# Design review: a nanobody against a DUF3310 domain-containing protein

The starting design was a 119-residue nanobody that lay against the strands of a DUF3310 domain-containing protein from a Bacteroidota bacterium, using all three CDR loops and part of its framework.

Target sequence: MNYDEFVTEEKAIEANHSDFFTAGKKLSDYILIVFNLRTGYKRHEWINEKGLSADVKNDVKEFLARLEESKQQA

Starting design: QVQLVESGGGLVQAGGSLRLSCAASGYIYSIDVMGWYRQAPGKERELVAGIRLFDGRTYYADSVKGRFTISRDNAKNTVYLQMNSLKPEDTAVYYCAALPGDPNENDYWGQGTQVTVSS

Predicted structure:
Amino acid sequence: MNYDEFVTEEKAIEANHSDFFTAGKKLSDYILIVFNLRTGYKRHEWINEKGLSADVKNDVKEFLARLEESKQQA
Amino acid sequence: QVQLVESGGGLVQAGGSLRLSCAASGYIYSIDVMGWYRQAPGKERELVAGIRLFDGRTYYADSVKGRFTISRDNAKNTVYLQMNSLKPEDTAVYYCAALPGDPNENDYWGQGTQVTVSS
Repeated sequence: MNYDEFVTEEKAIEANHSDFFTAGKKLSDYILIVFNLRTGYKRHEWINEKGLSADVKNDVKEFLARLEESKQQA
Repeated sequence: QVQLVESGGGLVQAGGSLRLSCAASGYIYSIDVMGWYRQAPGKERELVAGIRLFDGRTYYADSVKGRFTISRDNAKNTVYLQMNSLKPEDTAVYYCAALPGDPNENDYWGQGTQVTVSS
């Protein structure tokens, strides 16, 4: 997964859950993802995992699983 | 390698403000996020604020949102943390951090700067 695809998926989660991401809330309020332009995904840090709805959290965890798979392709 | 030089800590009264600075030098192109963590005695180190260097997306702990602002000087490899409306619970050692994306590269840390907020 390249950087443009990574950013696109971040935005897709926000768009798919627009009823949750209201009033200027963003995925970056809940999770920090370390992603390098050259080497790809490294790791994540939760900021507020408890604040995510179950549906949003499931999509985020699926996204993290895809990021983890792309890390092993190196 | 990346070196981090912090400045701006100190003693301040509750309701006051401080501005932390962190200058990065060396091979900074491997760094994806710069930011600030803090650690109070007996507590785990926690993220305070971060900025993703490529697109400028910012991250804030819930406890500091609306009070703290992270920013970057485009002409210098320096990040700033503006801390407003300080509370005694903000008292901690604040560490500048540079987070590389390379899985084989460890995070870079400053030596820490003490922030003490008196009531």

Numbering is sequential along each chain rather than by an antibody scheme. The binder's framework residues Leu47 and Tyr59 rested on target Leu32 and Ile47. In CDR2, Arg52 and Arg57 paired with target Glu10, while Phe54 lay against target Tyr3 and Leu37. CDR1 reached target Asn36, and the CDR3 backbone hydrogen-bonded to target Thr39 and Lys42.

Nothing was assayed: all structures and effects on binding are model predictions.

## Trial 1: Asp55Asn

Binder Asp55, in CDR2, only grazed target Tyr3. With asparagine in its place, the modelled interface deteriorated, and the starting design remained the baseline. The variant could not be placed reliably, so no contacts explain the result.

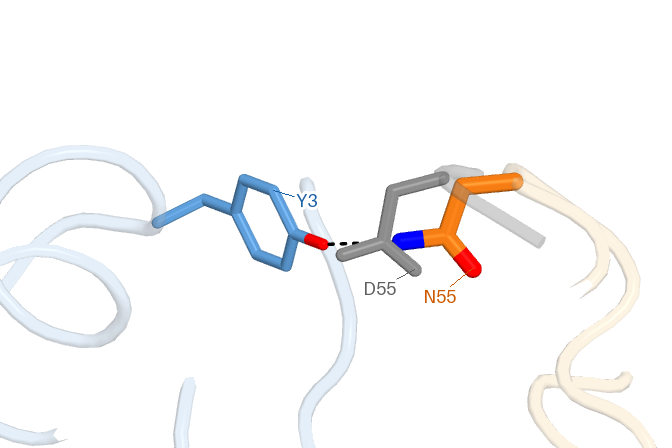
Asp55Asn beside target Tyr3, with the old side chain gray, the new one orange and target residues blue. Throughout, dashed lines are the polar contacts of just the one model drawn; the text follows the consensus of the predictions, so the two can differ.

## Trial 2: Val33Ile

In CDR1, Val33, which just reached target Leu32, became isoleucine. The modelled interface improved, and the substitution entered the baseline. Binder Ile33 now packed against that leucine, its extra carbon probably closing a small hydrophobic gap over the strand.

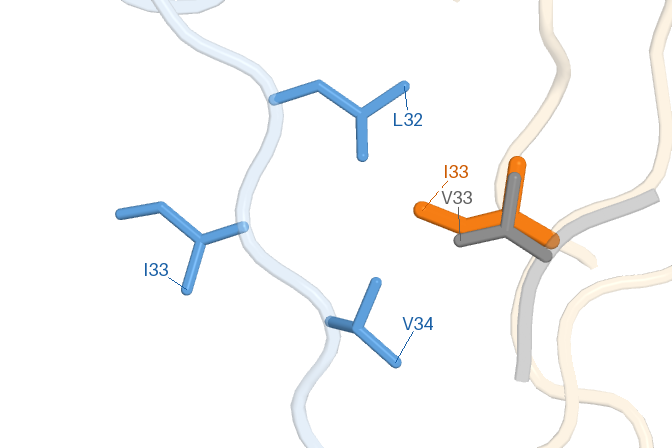
Val33Ile with target Leu32, Ile33 and Val34.

## Trial 3: Arg52Val

Valine replaced Arg52, a CDR2 salt-bridge partner of target Glu10. The modelled interface deteriorated sharply. Val52 found no lasting partner, probably being too short and nonpolar. Binder Asp107 gained a salt bridge to target Lys42, but Asp102 lost its backbone bond to that lysine, and Arg57 stopped packing against target Ser28.

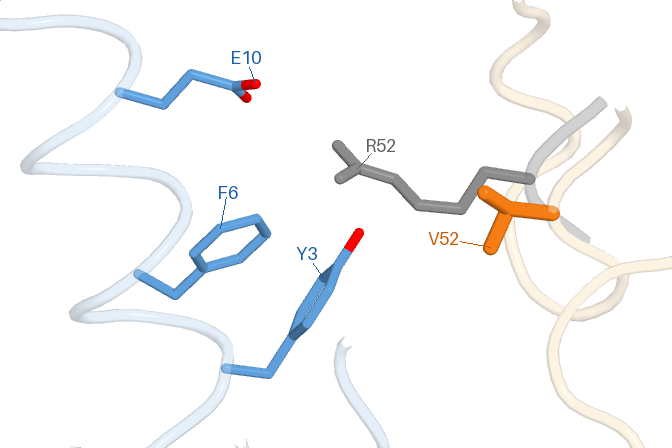
Arg52Val with target Tyr3, Phe6 and Glu10.

## Trial 4: Asp32Ser and Ile33Val

Two CDR1 residues changed: Asp32, which brushed target Val34, Phe35 and Asn36, and Ile33, which rested on target Leu32. The modelled interface held about level, and the baseline stayed. Ser32 hydrogen-bonded to the backbone of target Phe35, and Val33 kept the leucine contact. Binder Ser30 gained a backbone bond to target Asn36, while Arg57 lost its bridge to target Glu10. Gains and losses may have cancelled.

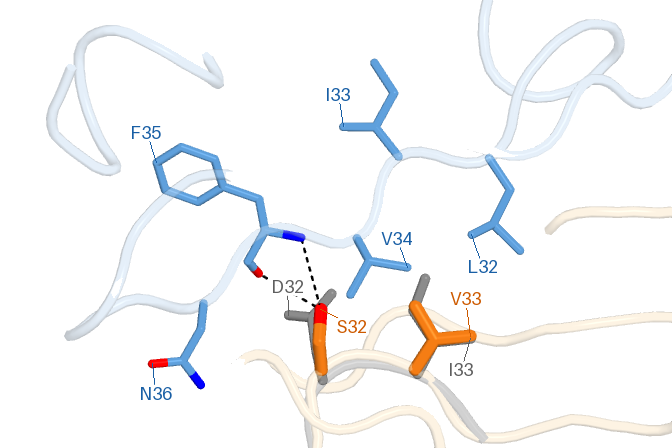
Asp32Ser and Ile33Val with target Leu32 through Asn36.

## Trial 5: Arg52Ile and Thr58His

This trial replaced Arg52, paired with target Glu10, and its CDR2 neighbour Thr58, whose backbone bonded to target Ser28. A large deterioration of the modelled interface followed, with no dependable placement. Losing arginine may have sufficed, given trial 3, but the two effects were not separated.

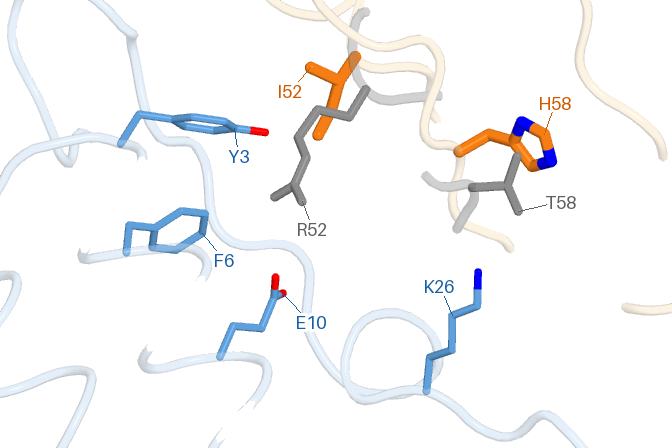
Arg52Ile and Thr58His with target Tyr3, Phe6, Glu10 and Lys26.

## Trial 6: Asp55Val

Binder Asp55, still at the edge of target Tyr3, became valine. The modelled interface deteriorated severely, and the binder's position was uncertain. A branched, nonpolar side chain may suit this part of CDR2 poorly.

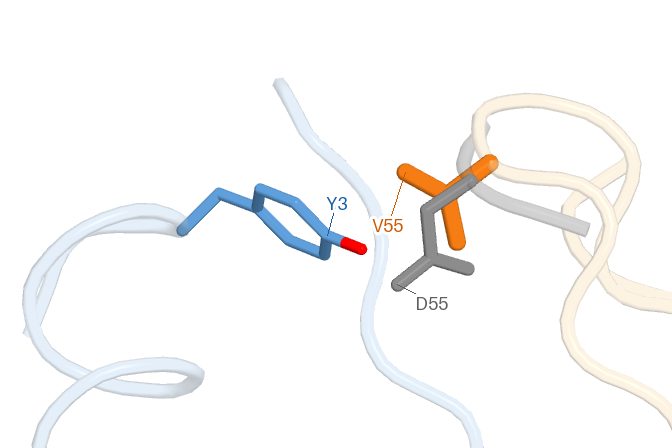
Asp55Val beside target Tyr3.

## Trial 7: Leu99Gln

Glutamine replaced CDR3 Leu99, which lightly touched target Leu32, Val34 and Arg43. The modelled interface deteriorated greatly, leaving no trustworthy arrangement to inspect. A polar amide was plausibly a poor neighbour for the target's two hydrophobic strand residues.

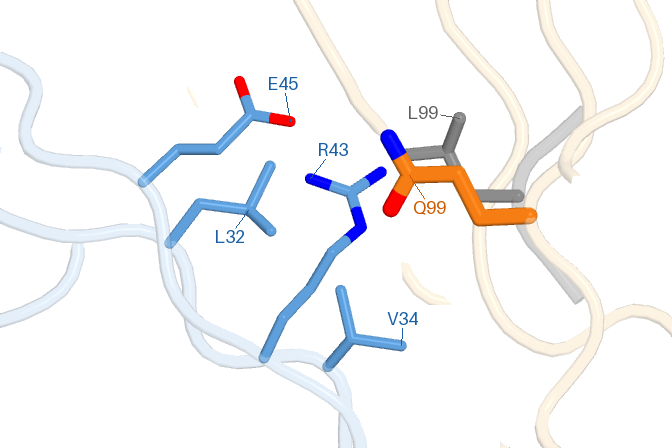
Leu99Gln with target Leu32, Val34, Arg43 and Glu45.

## Trial 8: Arg57Gly

Arg57 in CDR2 bridged to target Glu10 and leaned on target Ser28. When it became glycine, the modelled interface deteriorated. Gly57 held no stable contact, so removing the side chain probably gave up useful interactions and may have loosened the loop.

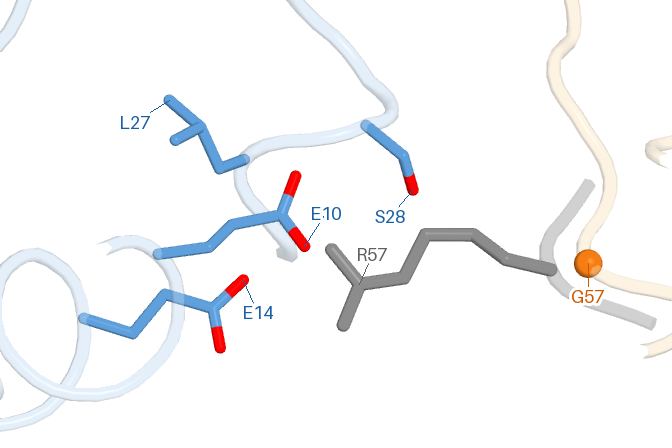
Arg57Gly with target Glu10, Glu14, Leu27 and Ser28.

## Trial 9: Ile28Thr and Arg57Gln

Threonine replaced CDR1 Ile28, which had no consistent target partner, and glutamine replaced Arg57, which contacted target Glu10 and Ser28. The modelled interface improved, and both joined Val33Ile in the baseline. Thr28 likewise lacked a partner, while Gln57 gave up the salt bridge but packed against and hydrogen-bonded to target Ser28. That bond is a plausible cause, though neither substitution was tested alone.

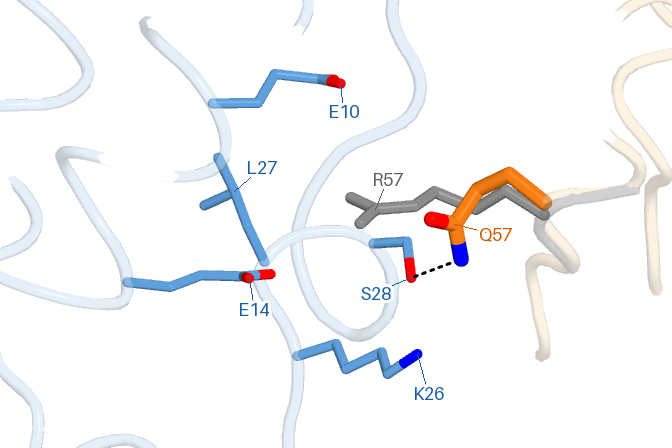
Arg57Gln with target Glu10, Glu14, Lys26, Leu27 and Ser28.

## Trial 10: Gly101Ala

Gly101 in CDR3 skimmed target Val34, Asn36, Thr39 and Lys42. With alanine there, the modelled interface deteriorated sharply. No reliable placement emerged; the loop may lack room for a methyl group or need glycine's backbone freedom.

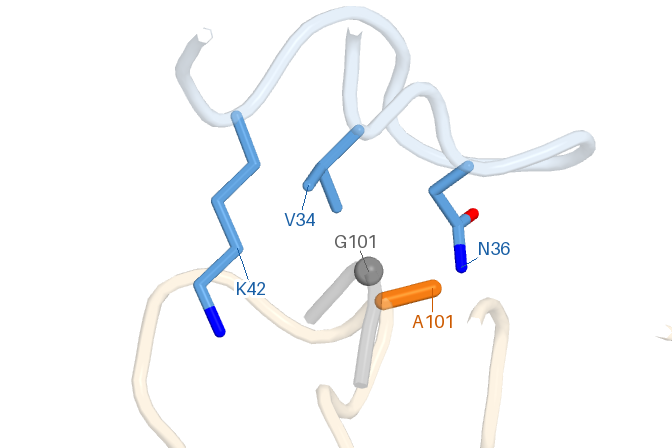
Gly101Ala with target Val34, Asn36 and Lys42.

## Trial 11: Ile33Val

Binder Ile33, by now seated on target Leu32 and Val34, reverted to valine. The modelled interface deteriorated. Val33 scarcely reached the leucine, supporting the idea that the extra carbon filled a gap. Ser32 may have offset this loss in trial 4, although the baseline differed.

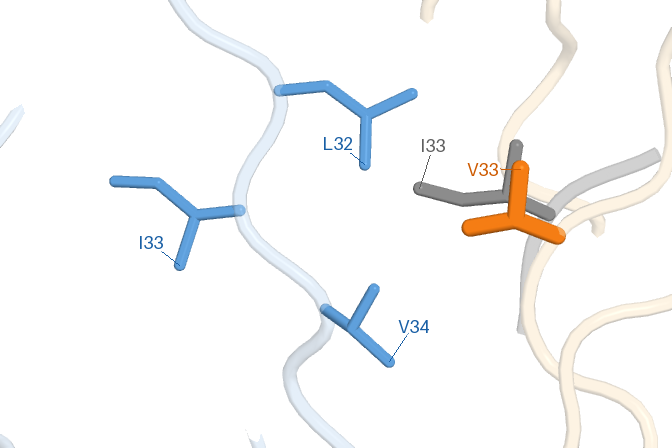
Ile33Val with target Leu32, Ile33 and Val34.

## Trial 12: Arg52Ser

Serine replaced binder Arg52, then hydrogen-bonded to target Tyr3 and salt-bridged to target Glu10. The modelled interface deteriorated steeply, with no credible docked position. Since a small polar residue fared poorly, like the nonpolar ones, arginine's long polar reach probably mattered.

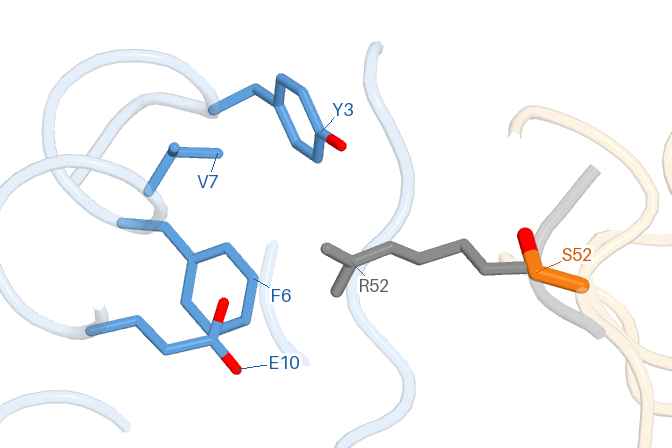
Arg52Ser with target Tyr3, Phe6, Val7 and Glu10.

## Trial 13: Asp55Asn

Binder Asp55, in marginal contact with target Tyr3, was changed to asparagine on the current baseline. The modelled interface improved, and the substitution was kept. Asn55 hydrogen-bonded to that tyrosine. Binder Asp32 gained packing against target Phe35, and Arg52 bonded to the backbone of target Ile33 while losing its bridge to target Glu10. Gln57 stopped packing against target Ser28.

The same substitution had the opposite effect in trial 1, so its value apparently depended on the three adopted since. Perhaps the negative charge became less useful once nearby Arg57 was gone.

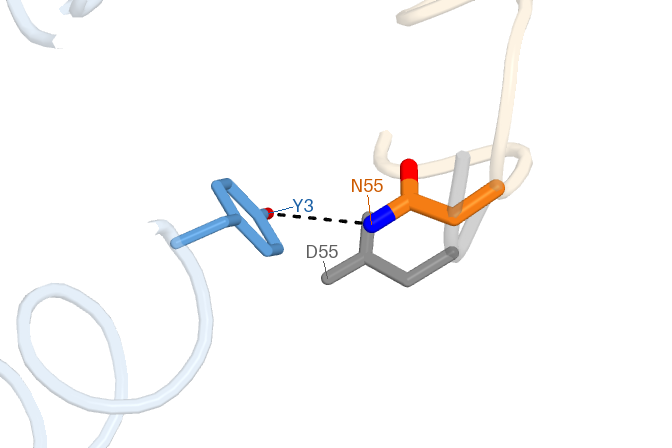
Asp55Asn beside target Tyr3.

## Trial 14: Asp107Gln

Asp107 in CDR3, salt-bridged to target Arg43, became glutamine. The modelled interface deteriorated heavily. Gln107 merely brushed the arginine, and binder Pro100 and Asp102 lost their backbone bonds to target Lys42. New contacts from Gln57 to target Ser28 and Asp62 to target Asn48 did not compensate. The charge pair probably helped position CDR3.

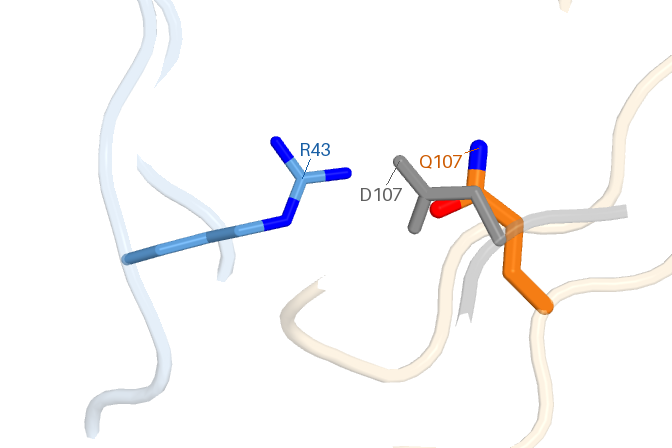
Asp107Gln beside target Arg43.

## Trial 15: Phe54Thr

Threonine replaced CDR2 Phe54, whose ring lay against target Tyr3 and Leu37. The deterioration in the modelled interface was large. Thr54 kept only the leucine contact, and binder Leu99 lost its packing against target Val34, although Gln57 and Asp62 gained the same contacts as in trial 14. Threonine was probably too small to span both partners.

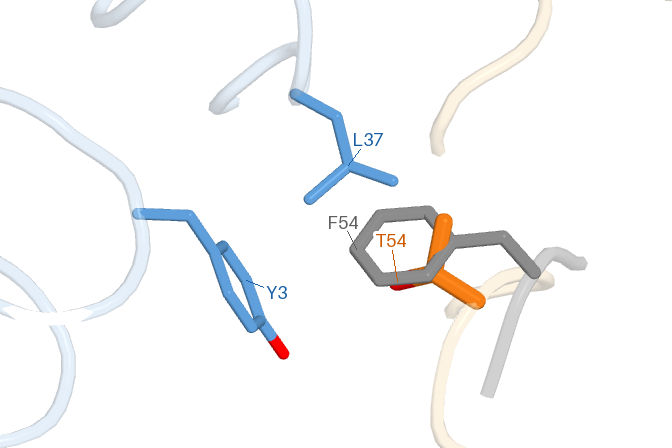
Phe54Thr with target Tyr3 and Leu37.

## Trial 16: Phe54Leu and Pro103Ala

Binder Phe54, spanning target Tyr3 and Leu37, changed together with CDR3 Pro103, which grazed target Thr39 and Lys42. The modelled interface deteriorated. Leu54 retained only the tyrosine, and Ala103 just reached the lysine. Losing the aromatic ring is a likely cause, but the proline substitution may have contributed.

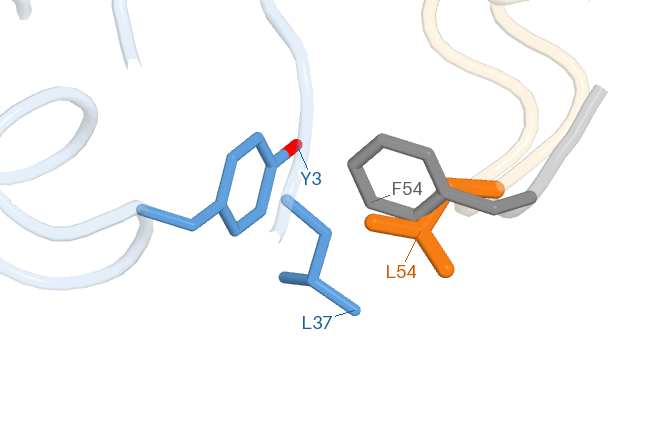
Phe54Leu with target Tyr3 and Leu37.

## Trial 17: Gly101Ala

Alanine replaced binder Gly101, now lightly touching target Val34, Phe35, Asn36, Thr39 and Lys42. The modelled interface deteriorated greatly. Yet Ala101 packed against target Asn36, Asp62 bonded to target Asn48, and Lys65 packed against target Asp29. These gains do not explain the outcome; strain in the loop remains a possibility.

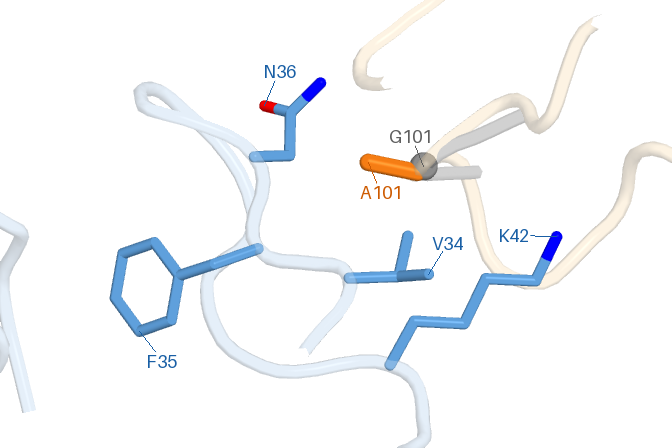
Gly101Ala with target Val34, Phe35, Asn36 and Lys42.

## Trial 18: Pro103Phe

Binder Pro103, on the fringe of target Thr39 and Lys42, became phenylalanine. The modelled interface was essentially unchanged, and the baseline kept proline. Phe103 lay against target Tyr41, Lys42 and Lys71, but the added packing may only have balanced the loss of proline's rigidity.

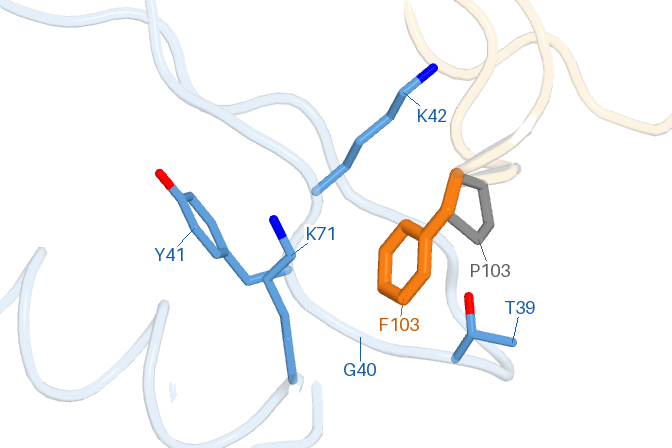
Pro103Phe with target Thr39, Gly40, Tyr41, Lys42 and Lys71.

## Final design: Ile28Thr, Val33Ile, Asp55Asn and Arg57Gln

The best design came from trial 13. Its modelled interface was confidently predicted and greatly improved over the start.

Final sequence: QVQLVESGGGLVQAGGSLRLSCAASGYTYSIDIMGWYRQAPGKERELVAGIRLFNGQTYYADSVKGRFTISRDNAKNTVYLQMNSLKPEDTAVYYCAALPGDPNENDYWGQGTQVTVSS

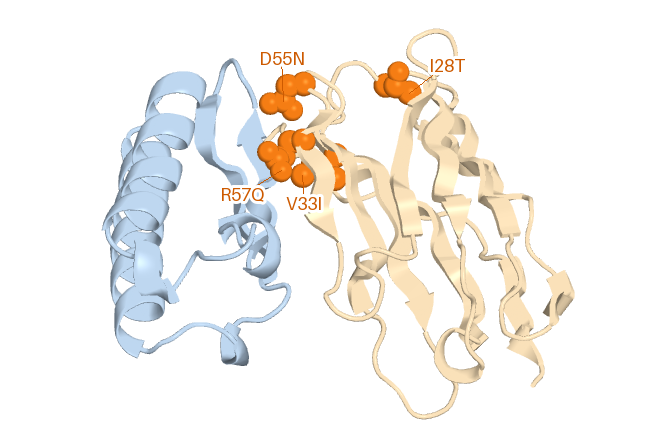
The final complex, with the target pale blue, the binder pale orange and side chains that differ from the start as orange spheres.

## What this target wants from a binder

The predictions favor hydrophobic cover over target Leu32, Val34 and Ile47, supplied by binder Ile33, Leu47, Tyr59 and Leu99. Around target Tyr3, they favor a long hydrogen-bond donor in Arg52, an aromatic Phe54 that also reaches target Leu37, and Asn55, which helped only with Thr28, Ile33 and Gln57 present. A salt bridge to target Glu10 appears dispensable.

In CDR3, they favor glycine at 101, an acidic Asp107 facing target Arg43, and backbone bonds from Pro100, Asp102 and Glu105 to target Lys42. Further polar contacts join binder Asp32, Tyr37 and Lys65 to the target's Phe35 backbone, Glu45 and Asp29, respectively.

They disfavor shorter side chains at binder positions 33, 52 and 54, valine at 55, glycine at 57, glutamine at 99 or 107, and alanine at 101. Extra contacts alone did not ensure a better prediction, and a rejected substitution can merit another trial once its neighbours have changed.